The target is a response regulator from Pelagibacterium.

Target sequence: MNVHYLPADAPILIIDDEFLVLWMLQDELQRLGFRSIHTASNVDSSLALVNDREFSFAFLDVNLGEQKSFPIAKVLQERGIPFAFVTGYGRAGLEGKFEETAVLHKPVSRAAIDEVVAIAH

Starting minibinder: MAEREGPMTVEEIMREFLDIKRQVMRVVRLAARQGLLSPENKRQVRAYMRRLHQIYAPRLRAARAREAQ

This is the structural model for those sequences.
């Protein structure tokens, strides 16, 4: 565990509709020592989670089925919650939005996950 | 992100590729033990592995060409 960054009980949010990606991110976060990991797979359930509690960091797929995750990203920005997009399309999938937000490219390496979480304050 | 000095070596690319592959296999084994490998989930795993190879194969070819000079 990296004691210089987020504590083990920091709540982390993962939003993706692909089980493999959810489980891979969760697996690496658990290896890093995080104990409070929350997942959602569609826009409505994601917004419900974000409205119900605070998060220290979030991972957000750009596409959730036929919808974009941009409404969720907007809420996270408004609340000052750091997050990264996880996407197979790179920044092109963001359509010129969210230019200052970190992007992780699928397939996501464990090192990339670790670095993005380590940068978050 | 960490700043990189020059392109990745063959060894570095292979290590990253194998690390991702090992993680996928770990997650798949865990899902299998819980009875969660539906036909749809197996399709997702196969698609993810195809994308992994599509991204890393050209990186390996380029790195091998550089090292052979």
């Amino acid at each position: 565990m990296n004691v210089h960054y987020l504590p083990a009980d920091a709540p982390i949010l993962i939003i993706d509709d692909e089980f493999l990606v959810l489980w891979m991110l969760q697996d690496e976060l658990q290896r890093l020592g995080f104990r409070s990991i929350h997942t959602a797979s569609n826009v409505d359930s994601s917004l419900a989670l974000v409205n119900d509690r605070e998060f220290s960091f979030a991972f957000l797929d750009v596409n959730l089925g036929e919808q974009k995750s941009f409404p969720i990203a907007k809420v996270l920005q408004e609340r000052g919650i750091p997050f990264a997009f996880v996407t197979g399309y790179g920044r092109a999938g963001l359509e010129g939005k969210f230019e200052e937000t970190a992007v992780l490219h699928k397939p996501v390496s464990r090192a990339a996950i670790d670095e993005v979480v380590a940068i978050a304050h | 992100m960490a700043e990189r000095e020059g392109p990745m070596t063959v060894e570095e690319i292979m290590r990253e590729f194998l690390d991702i592959k090992r993680q996928v296999m770990r997650v798949v084994r865990l899902a299998a033990r819980q009875g969660l490998l539906s036909p749809e989930n197996k399709r997702q795993v196969r698609a993810y592995m195809r994308r992994l190879h599509q991204i890393y194969a050209p990186r390996l070819r380029a790195a091998r060409a550089r090292e052979a000079q």

All structures and changes in binding described here are predictions, not measurements.

The first step is R51Q, in the binder's second helix, where Arg51 only grazes the target's Gly88 and Lys106. Computed binding is essentially unchanged. Gln51 still brushes Lys106, so the charge at this peripheral position seems to matter little. The starting design remains the parent sequence.

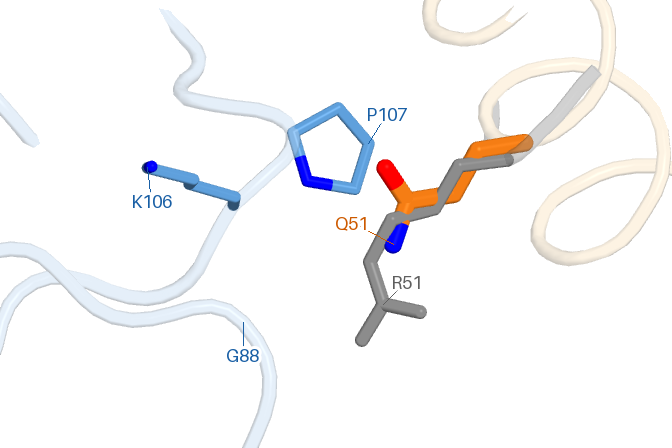
R51Q beside target Gly88, Lys106 and Pro107, with the old side chain gray, the new one orange and target residues blue. The close-ups each come from a single predicted structure, whose polar contacts are dashed; the description keeps to bonds found in a majority of the models.

N41G changes a second-helix asparagine that rests against the target's Phe19. The predicted loss is large, and the swap is dropped. The complex cannot be modelled with confidence, so any explanation is tentative, but glycine offers the ring no side chain and tends to destabilize helices.

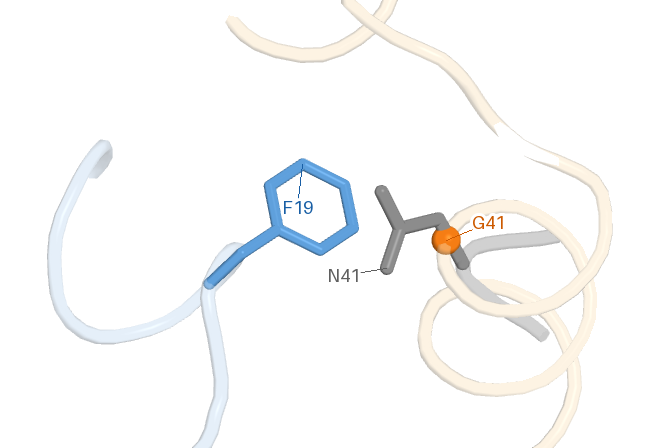
N41G with the target's Phe19.

Q23W/A31L alters the first helix. Binder Gln23 lies against target Met24 and Arg110 and hydrogen-bonds to the Met24 backbone, while binder Ala31 touches target Trp23. Computed binding goes up, and both swaps enter the parent sequence. The new tryptophan keeps the glutamine's contacts, reaches target Glu28, Ser109 and Ile113, and hydrogen-bonds to Asp27. Leu31 meets both Phe19 and Trp23 of the target. The larger side chains probably bury enough surface to offset contacts lost elsewhere with target Val108 and Phe19, though neither swap can be credited alone.

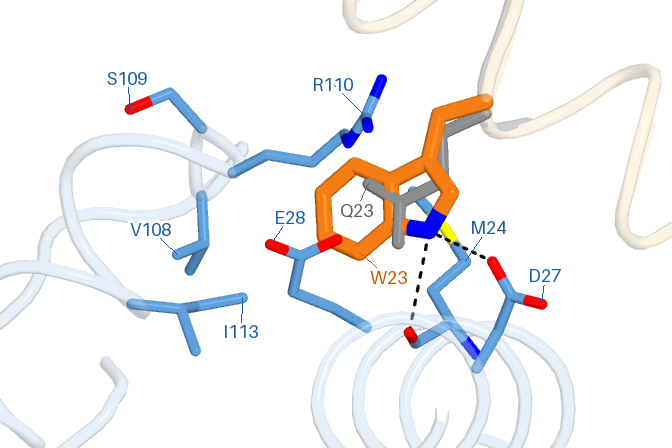
Q23W among target Met24, Asp27, Glu28, Val108, Ser109, Arg110 and Ile113.

Y56F removes the hydroxyl from a second-helix tyrosine in faint contact with target Pro107. The result is a predicted loss, so tyrosine stays. Phe56 touches the proline just as lightly, and binder Glu16 loses its contact with target Ser109. The local contacts do not explain the decline.

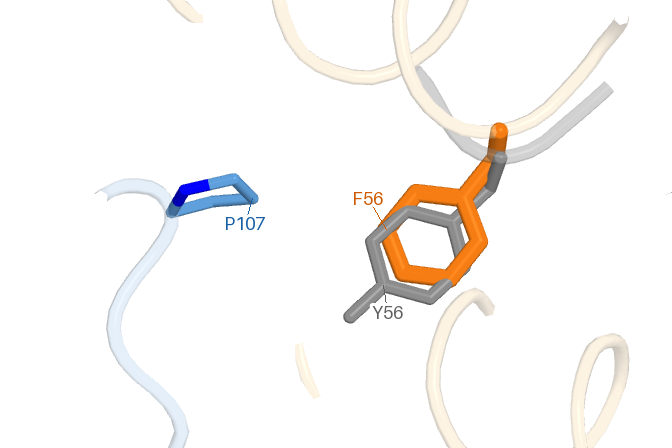
Y56F near the target's Pro107.

E16Q neutralizes the first-helix glutamate that sits against target Ser109. Computed binding holds level, and the parent sequence stands. Gln16 finds no lasting partner, which suggests that this contact with the serine is dispensable.

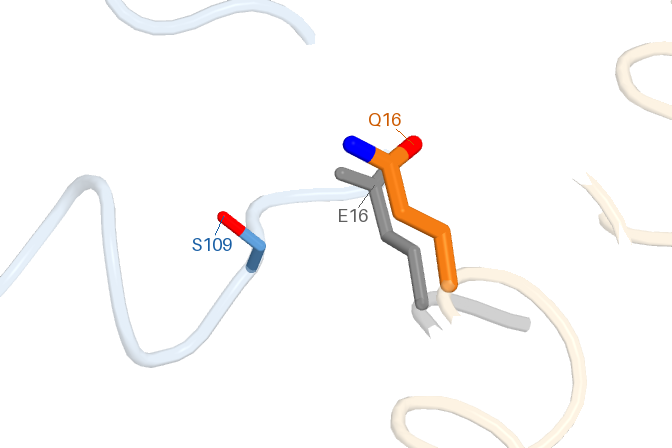
E16Q with the target's Ser109.

The next step, E16A/Q44I, changes that glutamate again, along with second-helix Gln44, which leans on target Phe19. Computed binding goes down, and the pair is discarded. Neither new residue holds a target contact, and binder Ile20 shifts from target Ser109 to Pro107. Since E16Q gives up its contact at no apparent cost, Q44I is a plausible cause, but it is not tested alone.

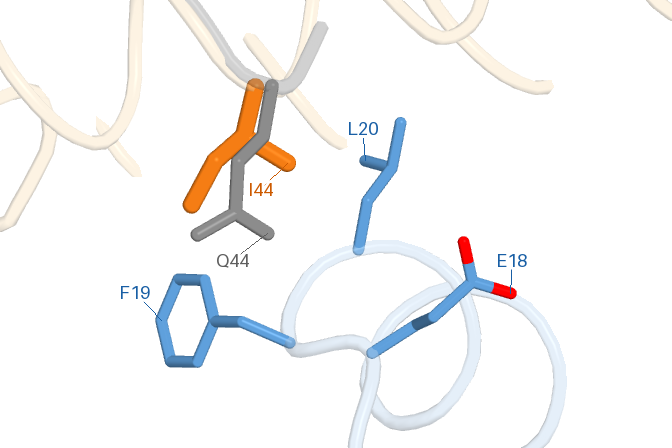
Q44I near target Glu18, Phe19 and Leu20.

N41Q adds a methylene to binder Asn41, another neighbor of target Phe19. This brings a predicted gain and is carried forward. Gln41 stays on the ring, and Leu37 in the binder's loop joins it, while binder Leu31 leaves Phe19 and binder Leu36 leaves target Trp23. The longer amide may let the loop settle better around Phe19, and glutamine also suits a helix better than asparagine or glycine.

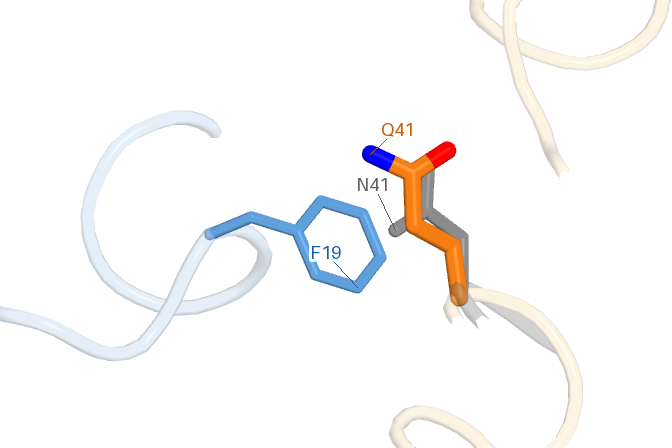
N41Q beside the target's Phe19.

K42R/Y48F pairs two second-helix swaps: Lys42 has no stable target contact, whereas Tyr48 covers target Leu20 and Met24. Computed binding drops sharply, and neither is kept. Arg42 finds no partner and Phe48 covers the same residues, but binder Glu16 and Ile20 leave target Ser109, with Ile20 moving onto Pro107. The binder may sit differently, although the contacts do not account for so large a loss.

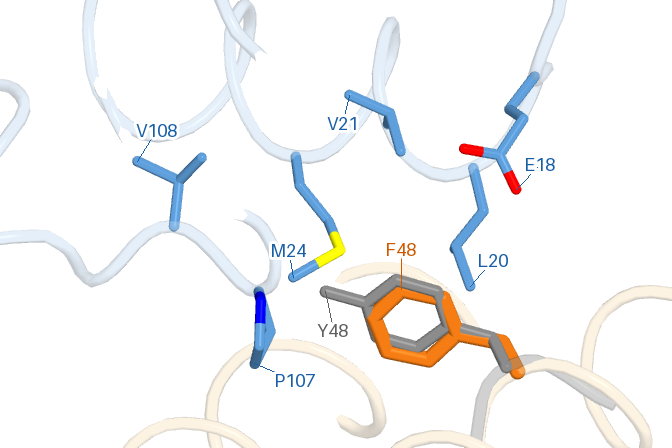
Y48F among target Glu18, Leu20, Val21, Met24, Pro107 and Val108.

D19E/Q41N lengthens first-helix Asp19, which forms a salt bridge with target Arg110, and shortens Gln41 on target Phe19. A predicted loss follows, leaving the parent sequence as it is. Glu19 fails to make the bridge. Asn41 still touches Phe19, but binder Leu37 gives way to Leu31 there, and binder Gln34 and Leu36 meet target Trp23. Undoing N41Q probably costs something, and the broken bridge may add to it.

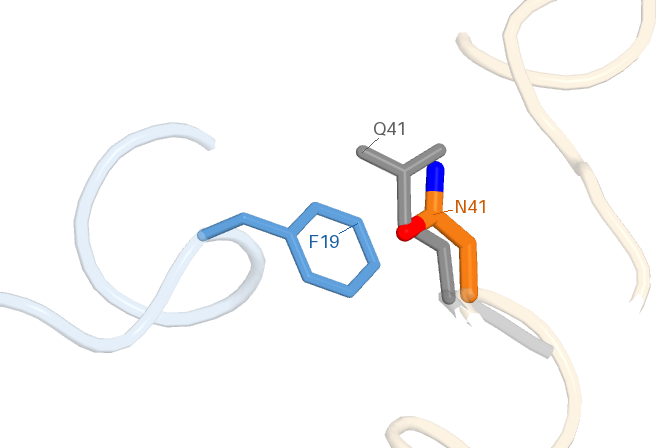
Q41N beside the target's Phe19.

In L30M/L37T, the old residues are first-helix Leu30, which skims target Asp27, and Leu37 in the loop, which lies on target Phe19. Computed binding falls, so both leucines remain. Met30 reaches target Trp23, while Thr37 has no steady partner. Binder Leu31 picks up Phe19 and binder Tyr48 picks up target Pro107. These additions may not make up for putting a small polar residue where leucine covered an aromatic ring.

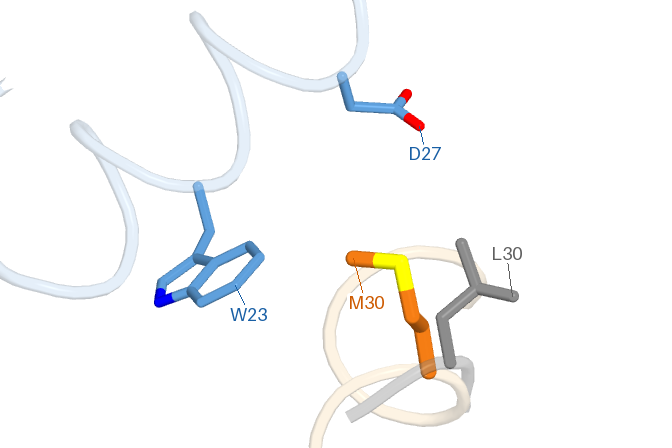
L30M with target Trp23 and Asp27.

F17Y/K42R changes one residue in each helix, neither in regular contact with the target. There is no clear predicted change, and the pair is not adopted. Tyr17 and Arg42 also stay off the target, though binder Leu31 regains target Phe19. Arg42 appears tolerable here, which casts some suspicion on Y48F in the earlier pairing.

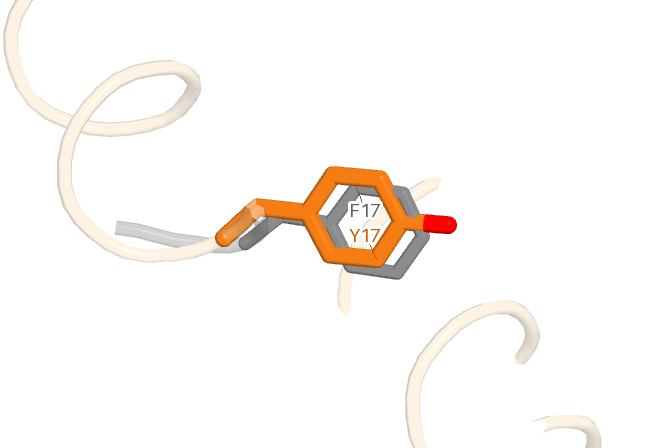
F17Y, with no target residue close enough to draw.

I55V trims a second-helix isoleucine resting on target Pro107. Computed binding stays about the same, and the parent sequence keeps Ile55. Valine still reaches the proline, so the extra carbon seems unnecessary.

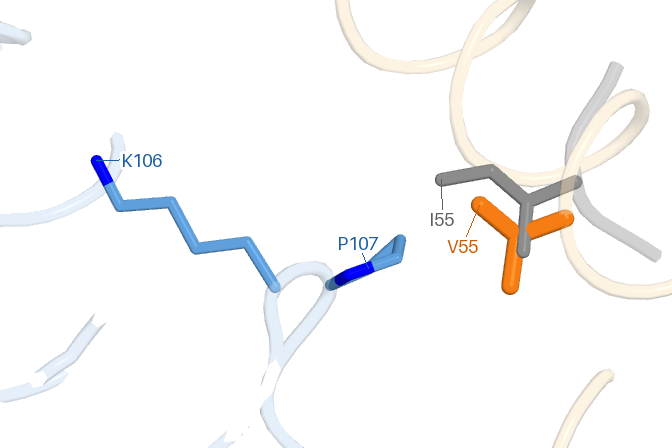
I55V near target Lys106 and Pro107.

V24A/V28A shrinks two first-helix valines: Val24 sits against target Met24, and Val28 just brushes target Leu20. Computed binding rises, making this the parent sequence. Ala24 keeps the methionine contact, Ala28 has no steady partner, binder Ile20 gains target Pro107, and binder Glu16 leaves target Ser109. Alanine favors helices more than valine does and may let this one seat more comfortably, but the two contributions cannot be separated.

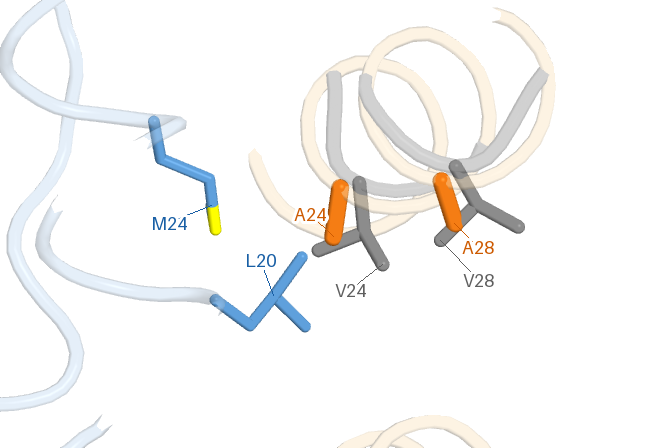
V24A/V28A with target Leu20 and Met24.

R46P/Y48F replaces second-helix Arg46, which has no persistent target contact, and Tyr48, still over target Leu20 and Met24. The step produces a large predicted loss and is set aside. Pro46 stays off the target, Phe48 keeps both partners, and binder Val27 and Leu31 gain target Leu20 and Phe19, respectively. The contacts offer no explanation, but proline within a helix disrupts backbone hydrogen bonding, a likely source of damage.

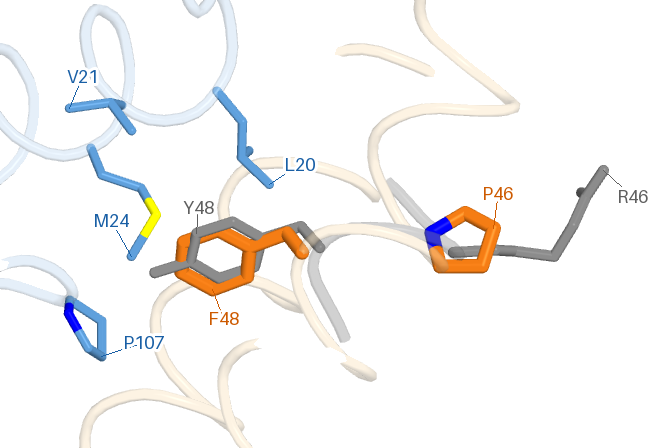
R46P/Y48F with target Leu20, Val21, Met24 and Pro107.

Y48F/L52V combines the same tyrosine swap with a shortening of Leu52, one turn along, which touches target Pro107. Computed binding shows little change, and the parent sequence is retained. Both new residues keep the old contacts, while binder Glu16 regains target Ser109 and binder Leu31 regains target Phe19. The hydroxyl of Tyr48 is therefore not always needed, and the earlier losses may depend on the accompanying swaps or the surrounding sequence.

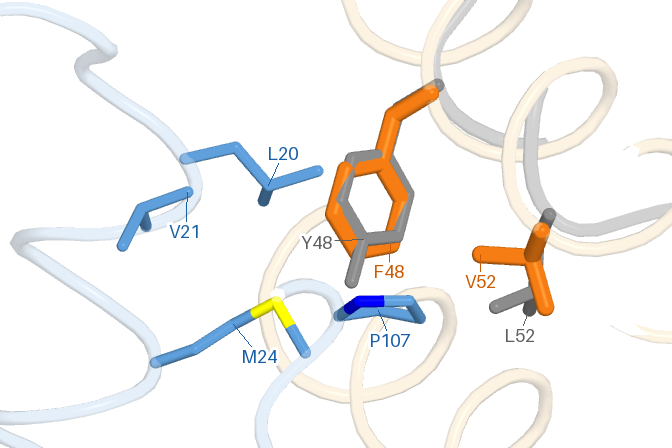
Y48F/L52V with target Leu20, Val21, Met24 and Pro107.

A2S/L52V again shortens the leucine on target Pro107 and also changes Ala2, in the binder's N-terminal loop, off the interface. Neither a gain nor a loss is predicted, and the swaps are left out. Ser2 has no steady partner, Val52 holds the proline, and binder Glu16 and Leu31 recover the same contacts as in the previous step. A smaller aliphatic side chain seems sufficient at position 52.

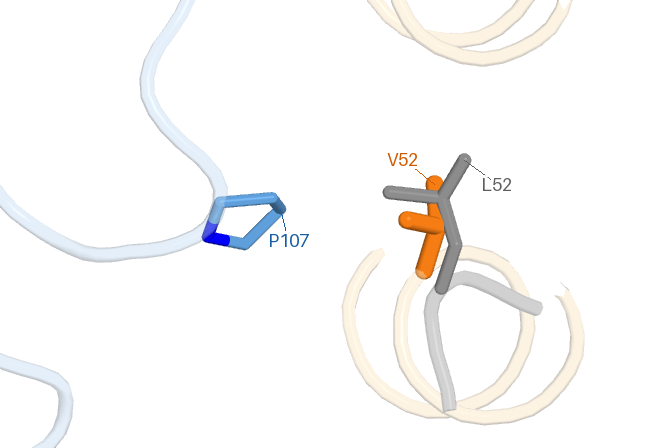
L52V beside the target's Pro107.

I20T puts a smaller, polar residue in place of first-helix Ile20, which spans target Pro107 and Ser109. Computed binding goes down, and isoleucine stays. Thr20 makes only glancing contact with target Met24, Val108 and Ser109, probably because it lacks the nonpolar bulk to fill the space beside the target's loop.

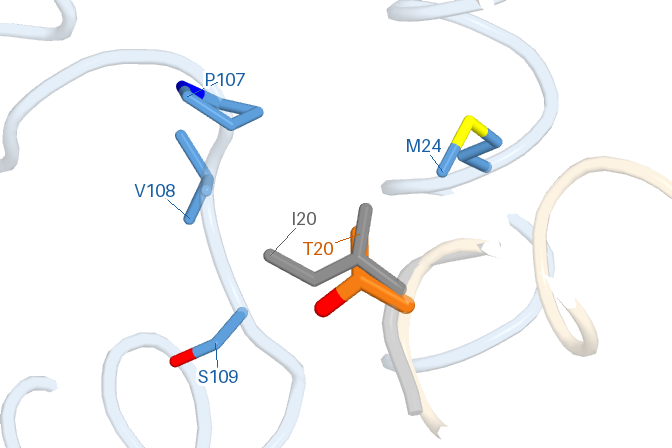
I20T among target Met24, Pro107, Val108 and Ser109.

The best design overall carries Q23W/V24A/V28A/A31L/N41Q, with a large predicted gain over the start and a confidently modelled interface.

Final sequence: MAEREGPMTVEEIMREFLDIKRWAMRVARLLARQGLLSPEQKRQVRAYMRRLHQIYAPRLRAARAREAQ

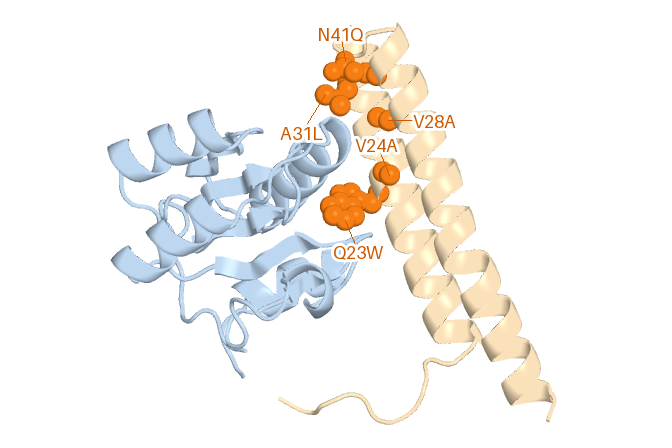
The final complex, with the target pale blue, the binder pale orange and side chains that differ from the start as orange spheres.

The predictions favor a binder that covers the target's hydrophobic helical face, made of Phe19, Leu20, Trp23 and Met24, together with its loop from Pro107 to Ser109. On the binder's first helix, that means nonpolar bulk at position 20, tryptophan at 23 paired with leucine at 31, and small alanines at 24 and 28. Binder Val27 adds packing, and Arg26 forms a salt bridge with target Asp27 while lying near the like charge of Arg110, though neither position is varied.

Around target Phe19, the favored binder residues are Leu37, Gln41 and Gln44, alongside the untested Val45. An aromatic ring at binder position 48 covers target Leu20 and Met24, with tyrosine the safer choice. Target Pro107 takes aliphatic side chains from positions 52 and 55, where valine is tolerated at either, and tyrosine is preferred to phenylalanine at 56. The predictions argue against glycine at 41 and threonine at 20 and, on the weaker evidence of paired swaps, against proline inside the second helix, threonine at 37, isoleucine at 44 and lengthening binder Asp19.